Client: The target is a DUF3052 domain-containing protein from Bacteroidota, with this sequence: MNPILKKLHIANRGPVLILNAPDEFQELLSEIEVEIHEEIEDFYHYVQIFVQEADEAEEYIKDAISVMEPGAYFWFCYPKETSDEFDTDIDKEVLNELIENFDMEGITQISLSENWTAIRLKFTADEDEDEDGFVAGDKGKRRFHGGDD

My starting design is a 94-residue minibinder: MEEEKEEEKEEERLRRKRIREFLFELNREARASEDEEELEEYLEIFERMAEEFKKGGPDTAADEAILDMIDAAIEIGRKKLERLRKEEEKEEKR

A model of the two together, with the target as the first chain:
Amino acid sequence: MNPILKKLHIANRGPVLILNAPDEFQELLSEIEVEIHEEIEDFYHYVQIFVQEADEAEEYIKDAISVMEPGAYFWFCYPKETSDEFDTDIDKEVLNELIENFDMEGITQISLSENWTAIRLKFTADEDEDEDGFVAGDKGKRRFHGGDD
Amino acid sequence: MEEEKEEEKEEERLRRKRIREFLFELNREARASEDEEELEEYLEIFERMAEEFKKGGPDTAADEAILDMIDAAIEIGRKKLERLRKEEEKEEKR
């Protein structure tokens, strides 16, 4: 599997929703074995959005949240400051302020290309899980994982 | 940092999380239904939930996102209902 797709944790989460993917990602998307939806048709365990400007970010985030199943992977992708090809007014500070209003926080950042960064978002109240599915011990948090009521 | 305000924020996040999980379970049952009447009953539940949520005056982006979730469940469910009705209409014409 392509190393980028492995880092995105896209395997076995189909159908996946991928909104507004740039042309440069079409070859990578062709390597994905799960069903891809490019517009909302259902609820999803994996949602990935590409956003270039801050003023459109809120609407894309609302769309993603509205069709995310609990525990879904949510990747917010935006241009790097170093990109020569894309302009953006989104940076990590702007994004962190915006997603806090949706009960969300960023937990993982990966580089998709020279032009694009992906940040994995999760709801703050959700359990923390690392890339391998292990729940790393959270410093200062007292959560019992395992479904004891 | 004020522990009391942070505790209240966490409680609100947990309440919204529980609402999302409840919606997910209900929506999963609705999506699994192949019975037109059963699906209509789920849609009525979602519509009442949306009405009750609007009455509460959703003020935050997080509250608005929950309402958007309910609206998505209604929209997707109605499309499924339309498909089921077309299938029944088609069989009746045979």

Where does it sit?

Consultant: Binder helices 1 and 3 cover a largely acidic site. Helix 1 meets the target's loop residues, including D42, F43, E69, P70, D103 and A125, and its strand residue F123. Helix 3 lies against target helices at K62, I65, S66, N101 and F102. All structures and effects discussed here come from computation, with no experimental measurement behind them.

Client: Call the best design so far the parent sequence. What happens in a mutant with R31E and A62P?

Consultant: The modelled interaction gets much weaker. Binder R31 forms salt bridges with target D42 and E69, whereas glutamate puts a like charge beside D42. On helix 3, binder A62 has a backbone hydrogen bond to target N101 that disappears with proline, which has no amide hydrogen. Either edit could be responsible, and neither is kept.

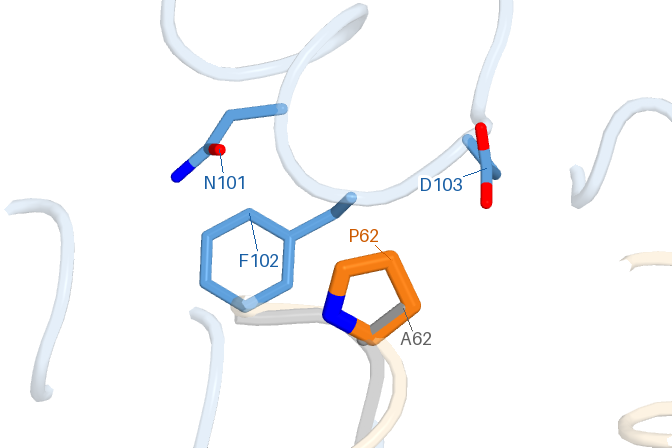
A62P beside target N101, F102 and D103, with the old side chain gray, the new one orange and target residues blue. Each close-up shows one of several predicted models, with close polar atoms joined by dashes; the description keeps to bonds found in a majority of the models.

Client: How about E10D with R20L?

Consultant: This mutant has a far weaker modelled interaction. Binder position 10 has no steady target contact either way, but R20 rests against target F123, and leucine loses that contact. The pose also shifts, parting binder F24 from target E69 and binder A62 from target F102. The long arginine may help seat helix 1.

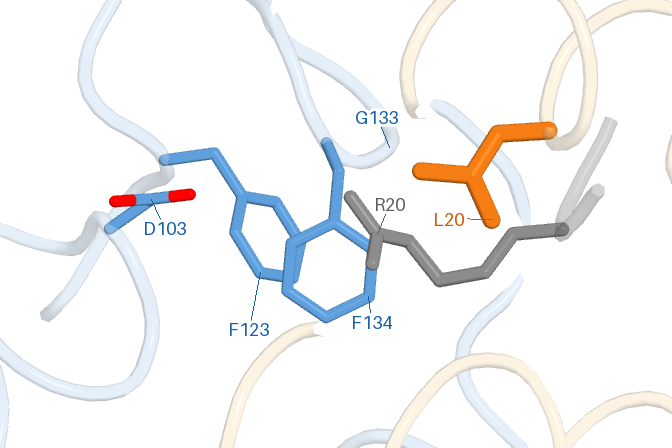
R20L with target D103, F123, G133 and F134.

Client: What do E10Q and K17R do?

Consultant: They leave the modelled interaction about the same, so the parent sequence stays. Like lysine, arginine at binder position 17 touches target A125 and hydrogen bonds to its backbone. Binder Q10 makes no lasting contact.

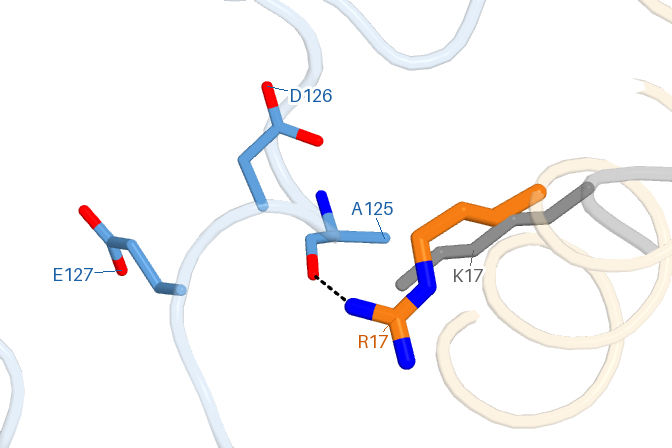
K17R near target A125, D126 and E127.

Client: And E10L with A61L?

Consultant: The modelled interaction gets stronger, and this mutant becomes the parent sequence. On helix 3, binder A61 touches target N101 and F102; leucine keeps both and extends to target E58, although binder F24 loses target E69. Since binder L10 has no steady contact, fuller packing at 61 is the likelier cause, but the edits are not tested separately.

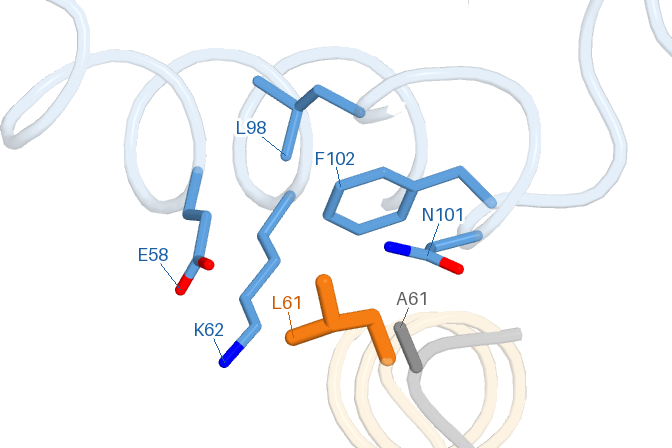
A61L among target E58, K62, L98, N101 and F102.

Client: What comes of E7L and R13K?

Consultant: There is little change in the modelled interaction, and neither edit is kept. Binder R13 lies against target D103 and T124. Lysine keeps D103 and trades T124 for a salt bridge with target E100, perhaps an even exchange. Binder position 7 stays off the interface.

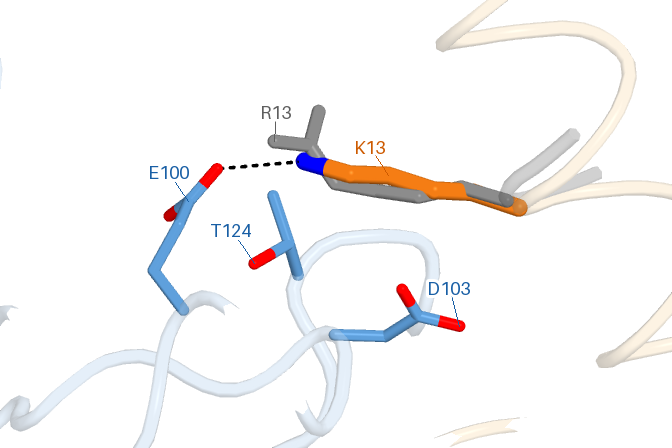
R13K beside target E100, D103 and T124.

Client: Suppose the edits are R20M and M69L.

Consultant: Then the modelled interaction gets much weaker. In this parent sequence, binder R20 both touches target F123 and pairs with target D103. Methionine preserves the packing but has no charge for the salt bridge. On helix 3, binder M69 touches target I65 and S66, while leucine reaches only S66. Both losses may contribute.

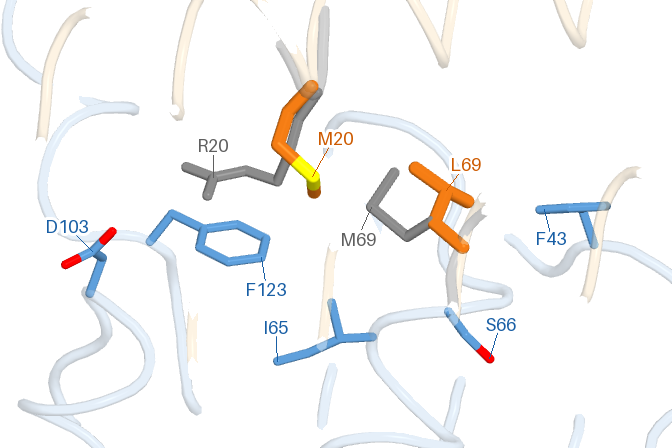
M69L and R20M with target F43, I65, S66, D103 and F123.

Client: How does the mutant with F24Y and A72R fare?

Consultant: Its modelled interaction is stronger, and both edits join the parent sequence. Binder A72 on helix 3 touches only target S66. Arginine stretches across target I40, F43, S66 and V67, hydrogen bonds to S66 and forms a salt bridge with target D63. Its long stem and charged tip suit a nonpolar patch bordered by an acid.

Elsewhere, binder R31 loses its bridge to target D42, and binder M69 leaves target S66. Binder Y24 rests on target P70 just as phenylalanine does, so A72R probably matters more, though no mutant isolates it.

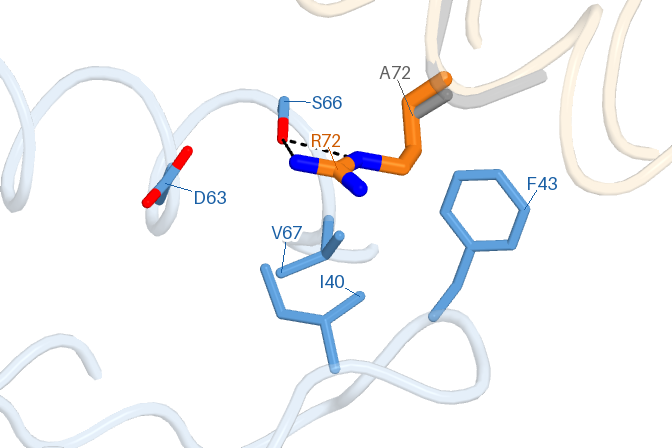
A72R among target I40, F43, D63, S66 and V67.

Client: What about K17M and M69W?

Consultant: The modelled interaction gets weaker, so both are dropped. Binder M17 still touches target A125 but cannot donate the hydrogen bond to its backbone. Tryptophan at binder position 69 exchanges target I65 for F43, S66 and a hydrogen bond to the backbone of target M68. These additions apparently do not make up for what the mutant loses.

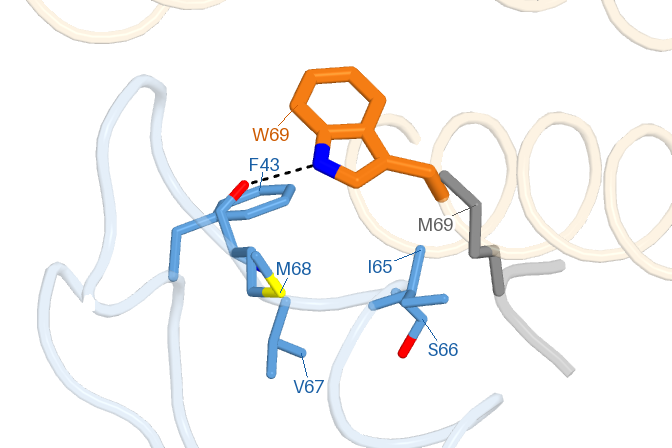
M69W with target F43, I65, S66, V67 and M68.

Client: And R18E together with E41H?

Consultant: The modelled interaction holds about level, and the parent sequence stands. Neither binder position, 18 on helix 1 or 41 on helix 2, has a steady target contact before or after, which may be why their charges matter little.

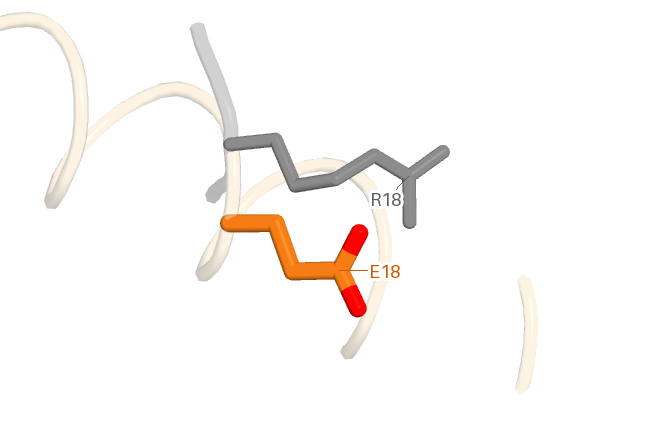
R18E, with no target residue close enough to be drawn.

Client: What if R13K is paired with E89A?

Consultant: The modelled interaction is essentially unchanged. In the current parent sequence, binder R13 bridges to target E100 and touches target D103 and T124. Lysine retains only D103, suggesting that the other contacts are dispensable. Binder position 89, late in helix 3, is off the interface. Neither edit carries forward.

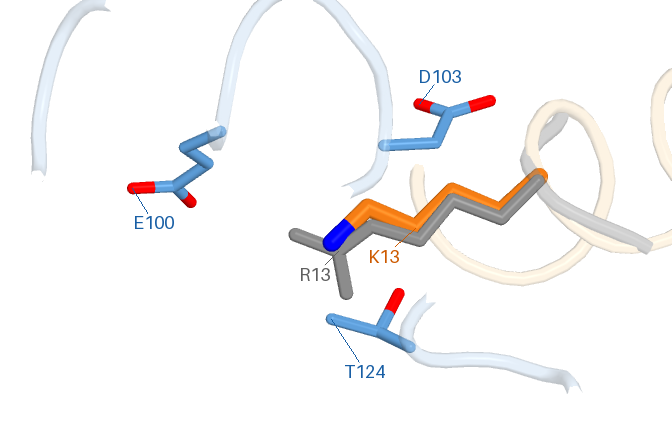
R13K near target E100, D103 and T124.

Client: How do R16N and A62P turn out?

Consultant: They make the modelled interaction far weaker. Binder R16 forms a salt bridge with target D103, which the shorter, neutral asparagine only grazes. Binder R20 also switches its bridge from target D103 to D126. Proline at binder position 62 again removes the backbone bond to target N101, so both helices lose links to the same stretch of target.

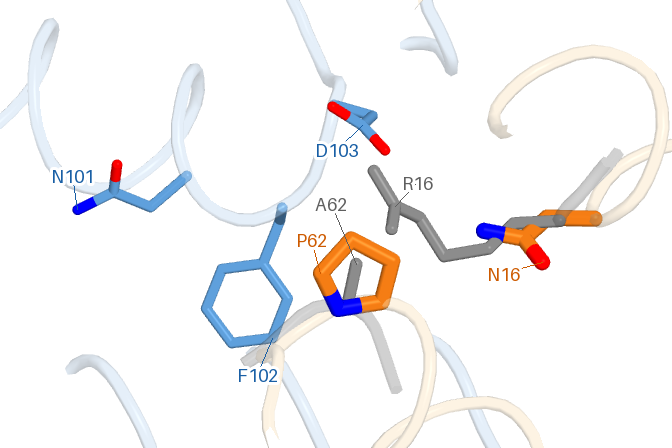
A62P and R16N beside target N101, F102 and D103.

Client: What does R13K do alongside E37K?

Consultant: The modelled interaction stays much as it is, and the parent sequence is retained. Binder K13 keeps the bridge to target E100 and the contact with target D103, giving up only T124. The charge reversal at binder position 37, on helix 2, finds no target partner.

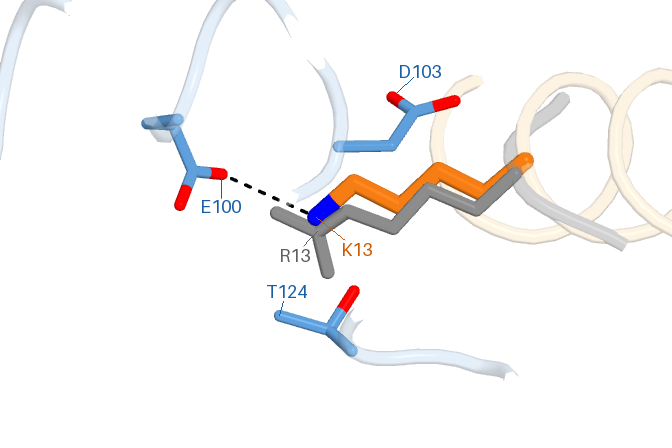
R13K with target E100, D103 and T124.

Client: And R13K with E21Q?

Consultant: Again the modelled interaction hardly moves, and nothing is adopted. Here binder K13 touches target D103 without bridging to E100, and binder position 21 has no stable contact either way. Lysine fares similarly with or without that bridge, so it seems to add little.

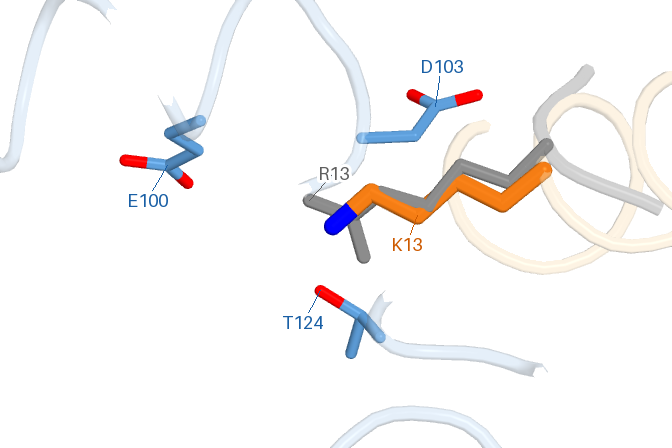
R13K alongside target E100, D103 and T124.

Client: What happens with L14I and A62R?

Consultant: The modelled interaction gets much weaker. Binder L14 only brushes target A125, so isoleucine has little to lose. Arginine at binder position 62 keeps the backbone bond to target N101, adding a hydrogen bond to the backbone of target E100 and a salt bridge with target D103. The contacts don't explain the result. Taken with the proline mutants, it suggests that this spot suits a small, ordinary helical residue.

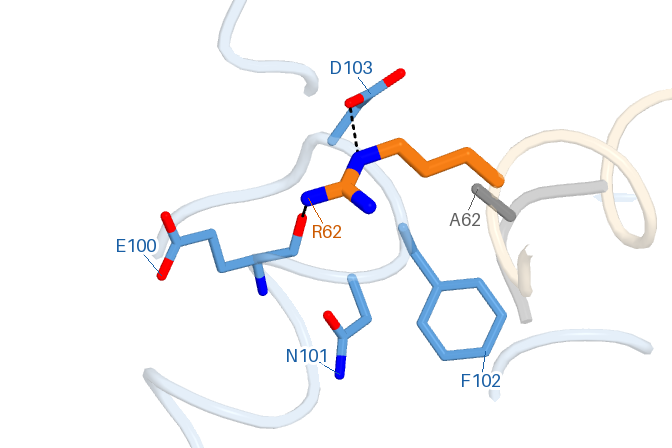
A62R among target E100, N101, F102 and D103.

Client: How about K9R and E64V?

Consultant: No real change shows in the modelled interaction, so the parent sequence stays. Binder K9 bridges to target E100 and binder E64 to target K62, and both bridges vanish, with valine scarcely reaching K62. Binder R31 regains target D42, which may compensate, or the lost pairs may simply be worth little.

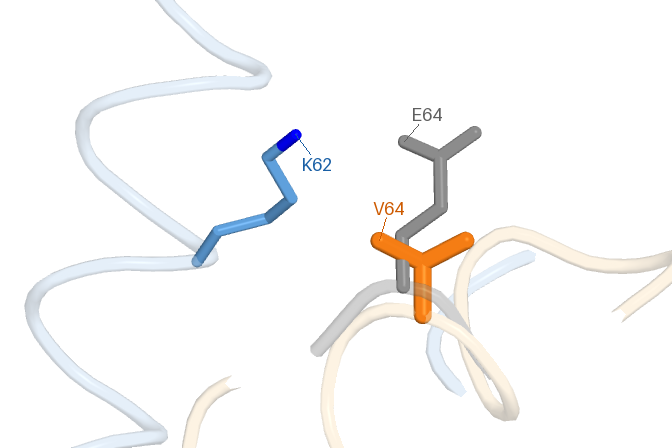
E64V beside target K62.

Client: What about R31E with E64A?

Consultant: A much weaker modelled interaction results. Binder R31 gives up its packing against target F43 and its bridge to target E69, and the glutamate sits near the acidic target D42. Binder K17 also loses its bond to target A125. Binder A64 cannot pair with target K62, though binder D68 steps in. Since the valine mutant tolerates losing that pair, the charge reversal at 31 is the likelier cause.

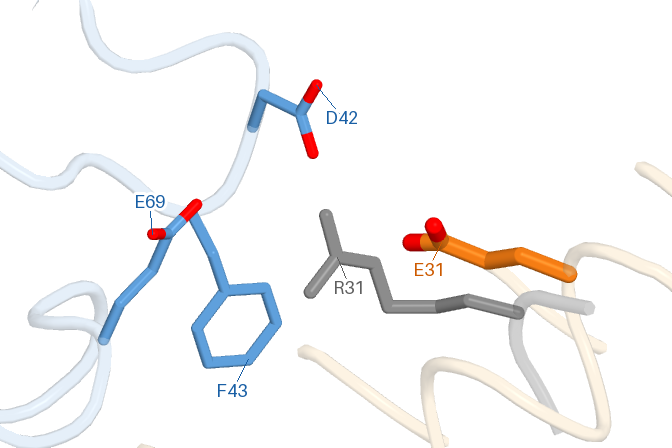
R31E near target D42, F43 and E69.

Client: And a mutant carrying K9E and K17S?

Consultant: Its modelled interaction is about equal to that of the parent sequence, which remains in place. Binder position 9 loses its bridge to target E100. Serine at binder position 17 loses the bond to the backbone of target A125 and only skims A125 and D126. Neither lysine appears essential, which hints that tryptophan is the costlier edit in the K17M and M69W mutant.

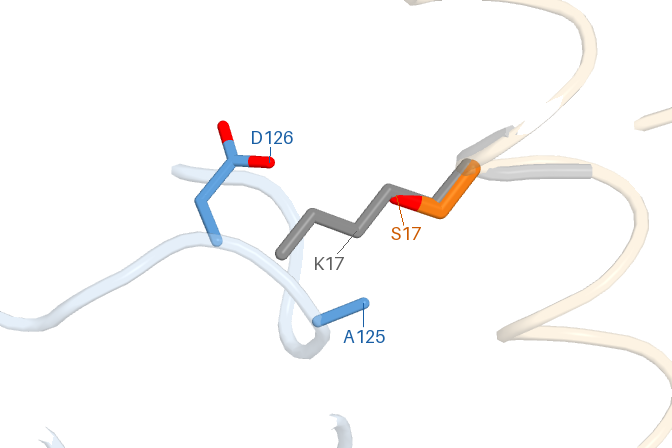
K17S near target A125 and D126, with the old binder laid onto the new pose.

Client: What do K17Y and A65I give?

Consultant: The modelled interaction gets far weaker. Binder Y17 touches target A125 without the hydrogen bond, a loss the serine mutant tolerates. Isoleucine at binder position 65 meets target I65 and F102 as alanine does, but binder A62 loses target N101 and F102, and binder R20 loses its bridge to target D103. The bulkier, branched side chain plausibly props helix 3 away, though tyrosine may contribute.

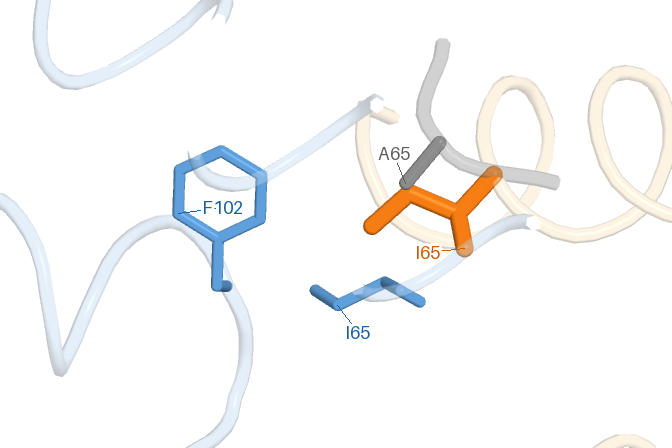
Binder edit A65I against target I65 and F102.

Client: Which design comes out best overall?

Consultant: The one carrying E10L, F24Y, A61L and A72R, whose modelled interaction is far stronger than the starting design's and whose interface is predicted with confidence: MEEEKEEEKLEERLRRKRIREFLYELNREARASEDEEELEEYLEIFERMAEEFKKGGPDTLADEAILDMIDRAIEIGRKKLERLRKEEEKEEKR

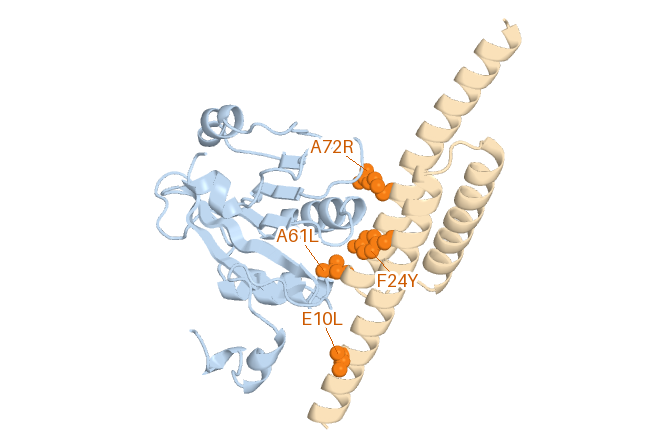
The whole final complex, with the target pale blue, the binder pale orange and side chains that differ from the start as orange spheres.

Client: So what does this target want from a binder?

Consultant: The predictions favor long, positive side chains facing its acids: binder R16 and R20 at target D103, binder R31 at target E69, and binder R72 at target D63. Arginine also supplies packing, from R20 against target F123 and from R31 and R72 against target F43.

On binder helix 3, they favor leucine at 61, alanine at 62 and 65 beside target F102, and methionine at 69 against target I65. An aromatic ring at binder position 24 covers target P70. Binder positions 9, 13, 17 and 64 look more forgiving.

Because the edits come in pairs, individual roles remain inferences. Still, the predictions argue against an acid at binder position 31, neutral replacements at 16 or 20, proline or arginine at 62, added bulk at 65, and leucine or tryptophan at 69.